# Designing a minibinder for ribosomal protein bS20

The target is small ribosomal subunit protein bS20 from Bacillota.

Target sequence: MANTKSAIKRAKTARKRQLRNASYKSAMKTAIKKFEAALAAGDRENLEATYRKAIRLIDKVATKGVIHPNTRDRKKSKLARKLNQALA

Starting binder sequence: SELERVRRELYTMALRLLYLDFAASEGMKPLVRDIYRRIRRLERKLRRAKSVSPRNLREFRRIRREFRRVAREYEREKRSQ

Backbone model:
Amino acid sequence: MANTKSAIKRAKTARKRQLRNASYKSAMKTAIKKFEAALAAGDRENLEATYRKAIRLIDKVATKGVIHPNTRDRKKSKLARKLNQALA
Amino acid sequence: SELERVRRELYTMALRLLYLDFAASEGMKPLVRDIYRRIRRLERKLRRAKSVSPRNLREFRRIRREFRRVAREYEREKRSQ
């Protein structure tokens, strides 16, 4: 007889992890949008805080395995270049 | 005012150091991060200040000197690539 209770427990754990990972990814996307909005508005006072939060969440999402390290690096590179262009 | 100029220069250097934390060589990053932390610390001291004390002005000048050195080193590394 297959261990049905063990299979149910594994499925419940997987679903819980899936929801948490989606939350991390959503928070990362929101943080990136806030930085990009600060850039577009010329809101220089908020550039530091929004940039730092976006970088921190990109790294956190990658640490959780939600995005590949290559995707992490591409996202960080894009934000850093945008920051540098705003400093010209 | 001197206080407003110092605050503005600190913030500009902080933003540039956030870029350098990405773009600089791994060997430079500990110094980049150290200067950034010192900027943040001085910004906190100046938040409630009405003027720049002689001690804080000395720290500002030291930070600016070290920042300029790191920026020059980065440009040398970039040109050699």
């Amino acid at each position: 007889m297959a261990n049905t209770k063990s299979a149910i427990k594994r499925a419940k754990t997987a679903r819980k992890r899936q929801l948490r990972n989606a939350s991390y990814k959503s928070a990362m996307k929101t943080a990136i949008k806030k930085f990009e909005a600060a850039l577009a508005a010329g809101d220089r006072e908020n550039l530091e805080a929004t940039y730092r939060k976006a970088i921190r969440l990109i790294d956190k999402v990658a640490t959780k395995g939600v995005i590949h390290p290559n995707t992490r690096d591409r996202k960080k590179s894009k934000l850093a270049r945008k920051l540098n262009q705003a400093l010209a | 005012s001197e206080l407003e100029r110092v605050r503005r220069e600190l913030y500009t250097m902080a933003l540039r150091l956030l870029y350098l934390d990405f773009a600089a060589s791994e060997g430079m990053k500990p110094l980049v991060r150290d200067i950034y932390r010192r900027i943040r610390r001085l910004e906190r001291k100046l938040r409630r200040a009405k003027s720049v004390s002689p001690r804080n002005l000395r720290e500002f000048r030291r930070i600016r000197r070290e920042f300029r050195r790191v920026a020059r080193e980065y440009e040398r590394e970039k040109r050699s690539q």

Every structure and outcome described here is predicted by computation, and none has been measured at the bench.

## The middle of the binder's first helix

What does Arg16→Asn + Leu18→Lys do to the starting binder, our parent? The mutant is a far poorer predicted binder and cannot be placed reliably on the target. In the parent, Arg16 hydrogen-bonds to the backbone of target Leu87, while Leu18 rests against target Glu48, Tyr51 and Arg52. Asparagine may be too short for that bond, and lysine probably brings charge where nonpolar packing fits better.

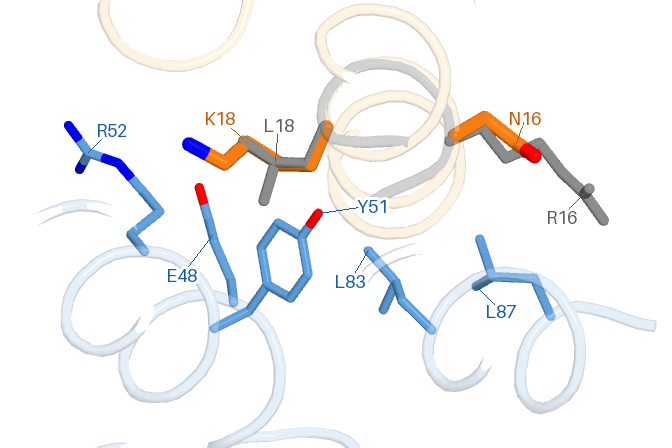
Arg16→Asn + Leu18→Lys laid onto the parent's pose near target Tyr51 and Leu87, with old side chains gray, new ones orange and target residues blue. Here and below, any dashes link polar atoms that lie close in one sampled model; the text follows the consensus of the predictions, so the two can differ.

How about Leu18→Pro + Phe22→Leu? This pair is computed to be highly unfavorable, with no trustworthy bound arrangement. Proline lacks the backbone NH that a helix uses for hydrogen bonding, so it may distort the first helix. Whether leucine could replace Phe22 against target Ser77 and Ala80 remains open.

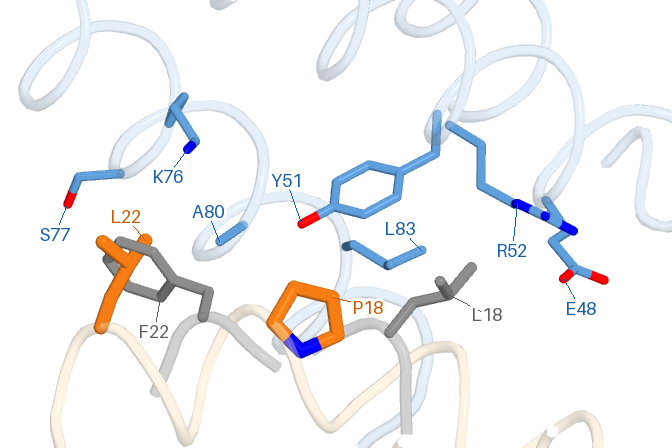
Leu18→Pro + Phe22→Leu beside target Tyr51, Arg52, Ser77 and Ala80.

What would you expect from Leu18→Val + Arg40→Met? Predicted binding is much poorer, and the docking is uncertain. Valine is hydrophobic, but shorter than leucine and less suited to a helix. On the binder's second helix, methionine cannot reproduce Arg40's salt bridge to target Glu48. Either substitution could be responsible.

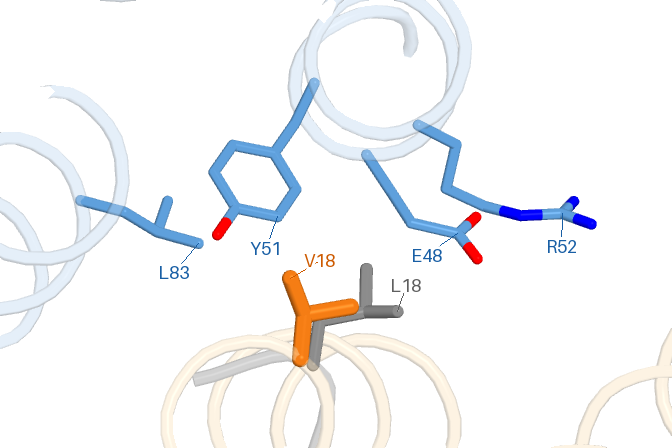
Leu18→Val among target Glu48, Tyr51, Arg52 and Leu83.

And if the substitutions are Leu18→Glu + Tyr19→Lys? The result is a far poorer predicted binder with no dependable position on the target. The parent's Tyr19 lies against target Ala80 and Asn84, next to the patch that Leu18 covers. Charged groups are costly to pull out of water, which may make them ill suited to this stretch.

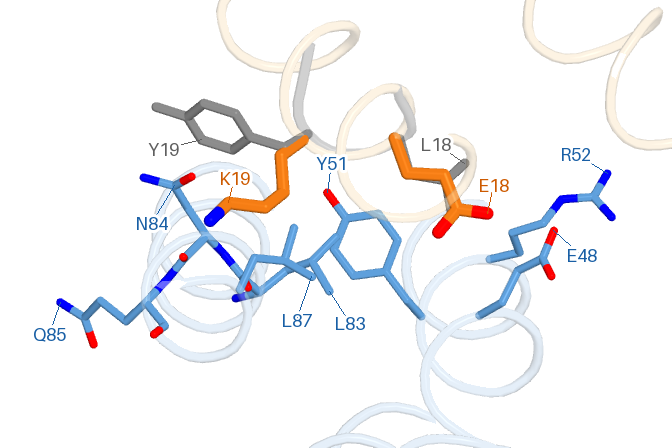
Leu18→Glu + Tyr19→Lys laid onto the parent's pose near target Glu48, Tyr51 and Asn84.

## Around target Glu48 and across to Ala80

What happens with Tyr11→His + Tyr36→Leu? The change is computed to be unfavorable. His11 keeps tyrosine's hydrogen bond to the backbone of target Arg44 and bonds to Glu48, but gives up the backbone bonds to Glu45 and Glu48. Tyr36 hydrogen-bonds to target Glu48 and Arg52, whereas Leu36 makes no lasting contact. A new contact between binder Arg40 and target Arg52 apparently does not compensate.

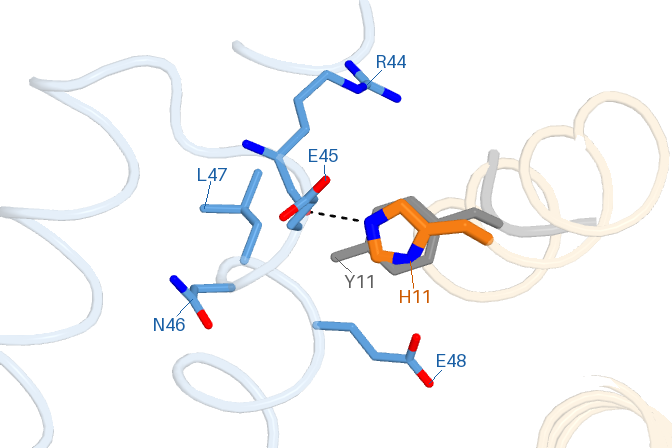
Tyr11→His next to target Arg44, Glu45 and Glu48.

Where does Tyr11→Arg + Tyr19→Ser lead? It gives a much poorer predicted binder. Arg11 forms a salt bridge with target Glu48, at the expense of tyrosine's packing and backbone hydrogen bonds. Ser19 touches target Ala80 and Leu83 but no longer Asn84, and binder Phe22 trades target Ala80 for Asp73. The new charge pair seems a poor exchange for the broad surfaces of the rings.

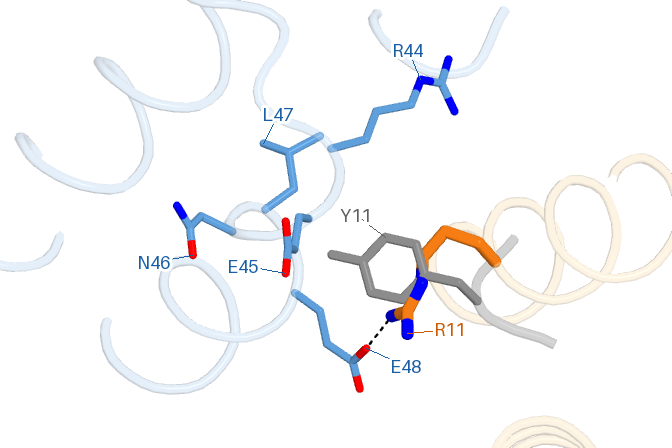
Tyr11→Arg facing target Arg44, Glu45 and Glu48.

How does Phe22→Met + Tyr36→Ile fare? It is computed to be strongly unfavorable, and no convincing complex emerges. Isoleucine has no hydroxyl to continue Tyr36's hydrogen bonds with target Glu48 and Arg52, echoing the earlier leucine. Flexible methionine may also cover target Ser77 and Ala80 differently from Phe22, so the cause is not isolated.

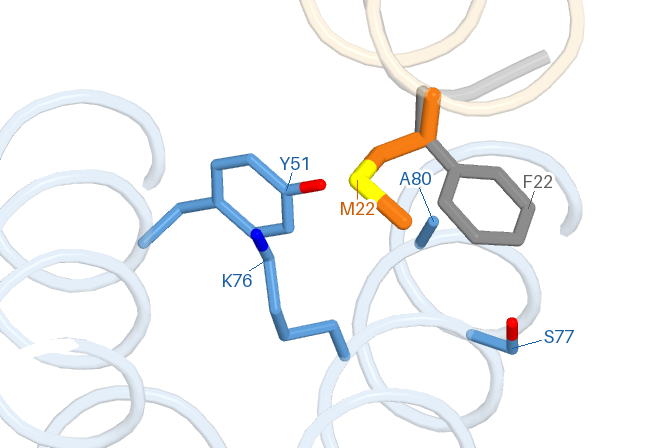
Phe22→Met near target Tyr51, Lys76, Ser77 and Ala80.

What about Leu15→Gln + Tyr19→Val? This mutant is a far poorer predicted binder whose placement is unresolved. Leu15 sits against target Leu47, Glu48 and Leu87, a largely nonpolar setting where glutamine's amide may lack partners. Valine probably covers less of target Ala80 and Asn84 than Tyr19 does.

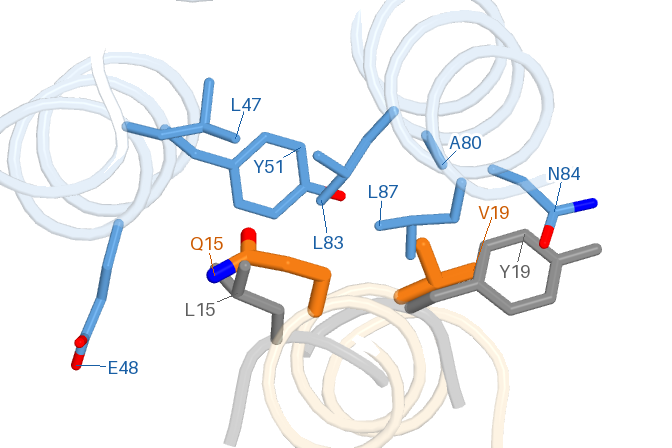
Leu15→Gln + Tyr19→Val with target Leu47, Ala80, Asn84 and Leu87.

Does Ala14→Gly + Phe22→Ser help or hurt? The computed effect is very unfavorable, leaving no reliable model of the complex. Ala14 only grazes target Glu48, so any cost of glycine more likely comes from loosening the helix. Serine, meanwhile, removes most of the surface that Phe22 offers to target Ser77 and Ala80.

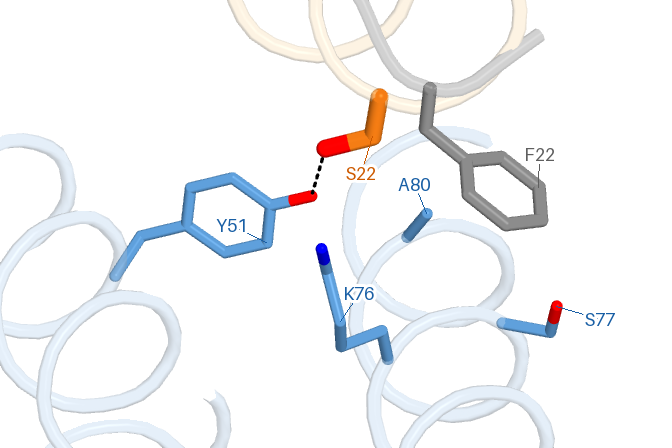
Phe22→Ser opposite target Lys76, Ser77 and Ala80.

What follows from Tyr11→Asn + Arg16→Ile? Binding is predicted to be far poorer, and the new contacts cannot be read with confidence. Asparagine offers less surface than Tyr11 to target Arg44, Glu45 and Glu48. Isoleucine's side chain cannot donate Arg16's hydrogen bond to the backbone of target Leu87. Both losses may contribute.

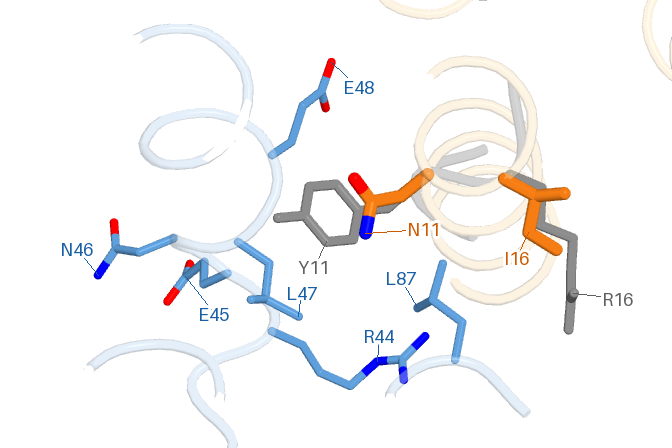
Tyr11→Asn + Arg16→Ile beside target Arg44, Glu45, Glu48 and Leu87.

How would you judge Thr12→Val + Tyr36→Arg? It is computed to be highly unfavorable, with no settled binding geometry. Thr12 merely brushes target Arg44, whereas Tyr36 is closely engaged with target Glu48 and Arg52. An arginine at 36 could pair with the glutamate, but it may also crowd positive charge near target Arg52 and binder Arg40.

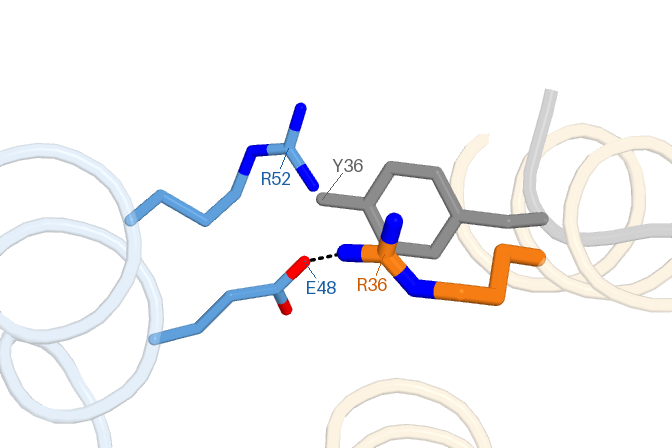
Tyr36→Arg with target Glu48 and Arg52.

## Along the length of the first helix

What comes of Phe22→Val + Ala23→Met? The mutant is a better predicted binder and becomes the parent. Val22 keeps contact with target Ala80 and exchanges Ser77 for Lys76. Met23 reaches target Ser77 and Ala80, where alanine has no steady contact, so the pair plausibly covers this target helix more fully.

Elsewhere, binder Arg16 gains a hydrogen bond to target Asn84, and the backbone of Leu18 gains one to target Tyr51. Binder Tyr11 loses its hold on target Glu45 and its backbone bond to Glu48. Neither substitution can be credited alone.

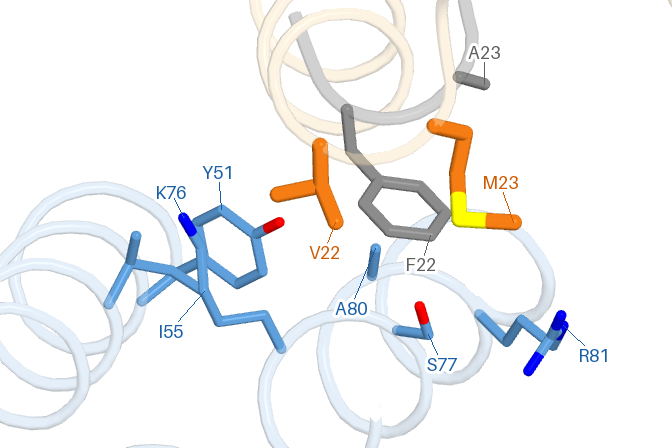
Phe22→Val + Ala23→Met against target Lys76, Ser77, Ala80 and Arg81.

With Val22 and Met23 carried forward, what does Tyr11→Phe + Leu15→Phe do? It is computed to be strongly unfavorable. Phe11 still touches target Arg44 but loses the hydrogen bond to its backbone. Phe15 keeps target Glu48 and Leu87 and adds Leu47 and Leu83, which binder Leu18 now also reaches. These broader contacts do not explain the result, though a ring at 15 may be too bulky to seat well.

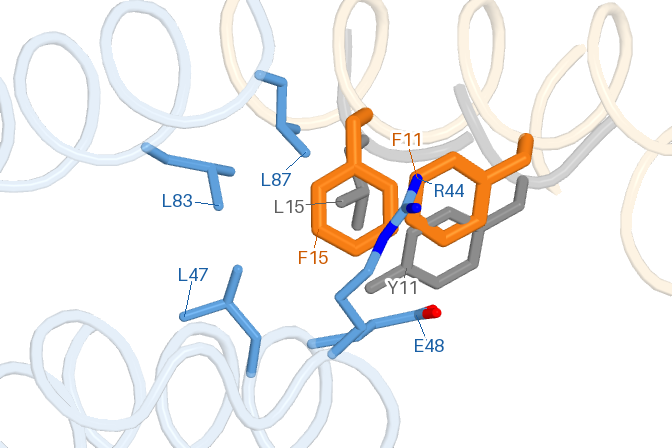
Tyr11→Phe + Leu15→Phe among target Arg44, Leu47, Leu83 and Leu87.

Which way does Arg16→Trp + Arg40→Glu go? This is a poorer predicted binder than the parent. Trp16 stays against target Leu87 but drops the hydrogen bond to Asn84. The charge reversal at 40 switches the salt bridge from target Glu48 to Arg52, and the bond from Leu18's backbone to target Tyr51 disappears. The lost hydrogen bonds may outweigh any benefit of the new pairing.

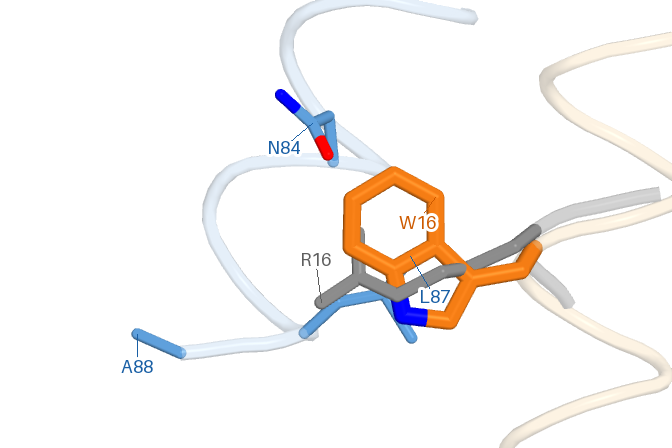
Arg16→Trp near target Asn84, Leu87 and Ala88.

What is the effect of Val22→Tyr + Met23→Tyr? Predicted binding is far poorer. Both tyrosines keep contact with target Ala80, while Tyr22 adds a hydrogen bond to the backbone of target Asp73 and Tyr23 adds one to target Ser77. However, Leu18 loses its backbone bond to target Tyr51, and binder Glu43 comes close to target Glu48. The large rings may shift the whole binder, costing more than their hydrogen bonds return.

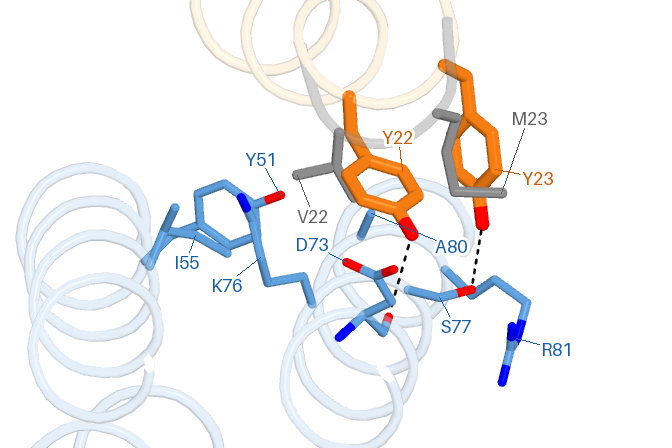
Val22→Tyr + Met23→Tyr alongside target Asp73, Lys76, Ser77 and Ala80.

And Leu18→Ser + Val22→Phe? The combination is computed to be very unfavorable and yields no credible docked structure. Serine is small and polar, unlikely to match Leu18's packing against target Glu48, Tyr51 and Arg52. The starting binder accommodates Phe22, which points toward serine as the main cause, although phenylalanine now has Met23 as its neighbor.

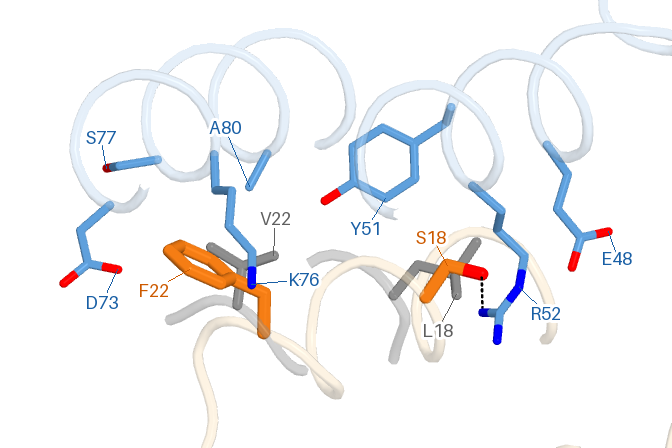
Leu18→Ser + Val22→Phe near target Tyr51, Arg52, Lys76 and Ala80.

## The acidic edge and the neighboring core

What should we expect of Tyr11→Leu + Glu43→Arg? The pair is computed to be favorable, and this mutant takes over as the parent. Glu43 has no steady target contact, whereas Arg43 forms salt bridges with target Glu45 and Glu48. Leu11 gives up the backbone hydrogen bond to target Arg44 but nestles against both Arg44 and Glu45.

Binder Thr12 now hydrogen-bonds to target Arg44, which Leu15 also touches, and Tyr36 bonds to target Arg52. Arg16 loses its bond to target Asn84. Matching the acidic patch with positive charge is a plausible source of the gain, but its share cannot be separated from leucine's.

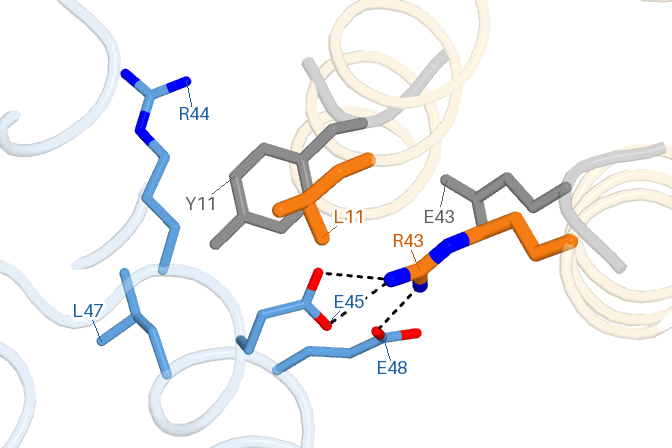
Tyr11→Leu + Glu43→Arg beside target Arg44, Glu45 and Glu48.

On this parent, how does Leu18→Phe + Tyr19→Leu turn out? It is a much poorer predicted binder. Phe18 adds contacts with target Glu48 and Leu83, but the backbone bond to Tyr51 is gone. Leu19 leaves target Ala80 for Leu83 and Leu87 while keeping Asn84. Binder Arg16, Val22 and Met23 lose target Leu87, Lys76 and Ser77, respectively, suggesting that moving the bulk along the helix unseats its neighbors.

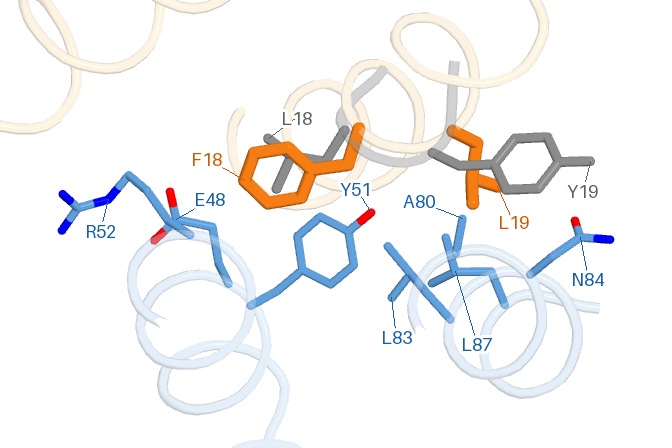
Leu18→Phe + Tyr19→Leu among target Tyr51, Arg52, Ala80, Leu83 and Asn84.

What does Leu15→Gln + Tyr19→Met bring? The computed change is strongly unfavorable, so the parent stays. Met19 preserves tyrosine's contacts with target Ala80 and Asn84. Gln15 still touches target Leu87 and hydrogen-bonds to Arg44, but loses leucine's packing against Arg44 and Glu48. Binder Leu11 parts from target Arg44 and Glu45, and Arg43 loses its bridge to Glu45. The losses cluster near position 15, hinting at glutamine without clearing methionine.

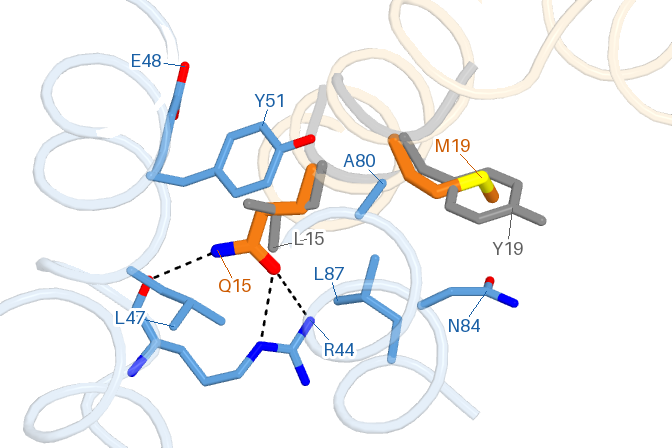
Leu15→Gln + Tyr19→Met with target Arg44, Glu48, Ala80, Asn84 and Leu87.

## The whole interface

The best design carries Tyr11→Leu + Phe22→Val + Ala23→Met + Glu43→Arg. It is a far better predicted binder than the start, and its interface is modelled with confidence.

Final binder sequence: SELERVRRELLTMALRLLYLDVMASEGMKPLVRDIYRRIRRLRRKLRRAKSVSPRNLREFRRIRREFRRVAREYEREKRSQ

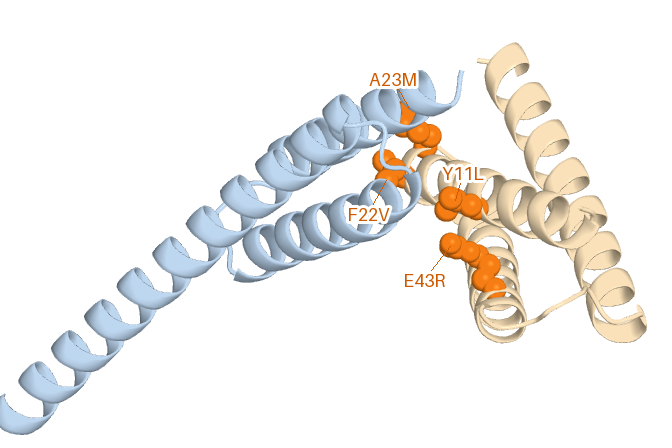
The final complex, with the target pale blue, the binder pale orange and side chains that differ from the start as orange spheres.

So what does this target want? The predictions favor a first helix that presents Leu15, Leu18 and Tyr19 to the target surface around Glu48, Tyr51, Ala80 and Leu87. Every mutant that alters one of these fares far worse, even with hydrophobic replacements, although each carries a second substitution. Moderately sized nonpolar residues are favored on either side: Leu11 against target Arg44 and Glu45, and Val22 with Met23 against target Lys76, Ser77 and Ala80. Thr12 adds a hydrogen bond to target Arg44, and Arg16 lies against target Leu87.

From the second helix, the predictions favor polar partners: Tyr36 to hydrogen-bond with target Glu48 and Arg52, and arginines at 40 and 43 to meet the target's acidic patch at Glu45 and Glu48. They argue against charged or small polar residues in the core, proline or glycine in the first helix, and added aromatic bulk at 15, 18 or the 22 and 23 pair. A new contact appears worthwhile only when the rest of the interface stays well seated.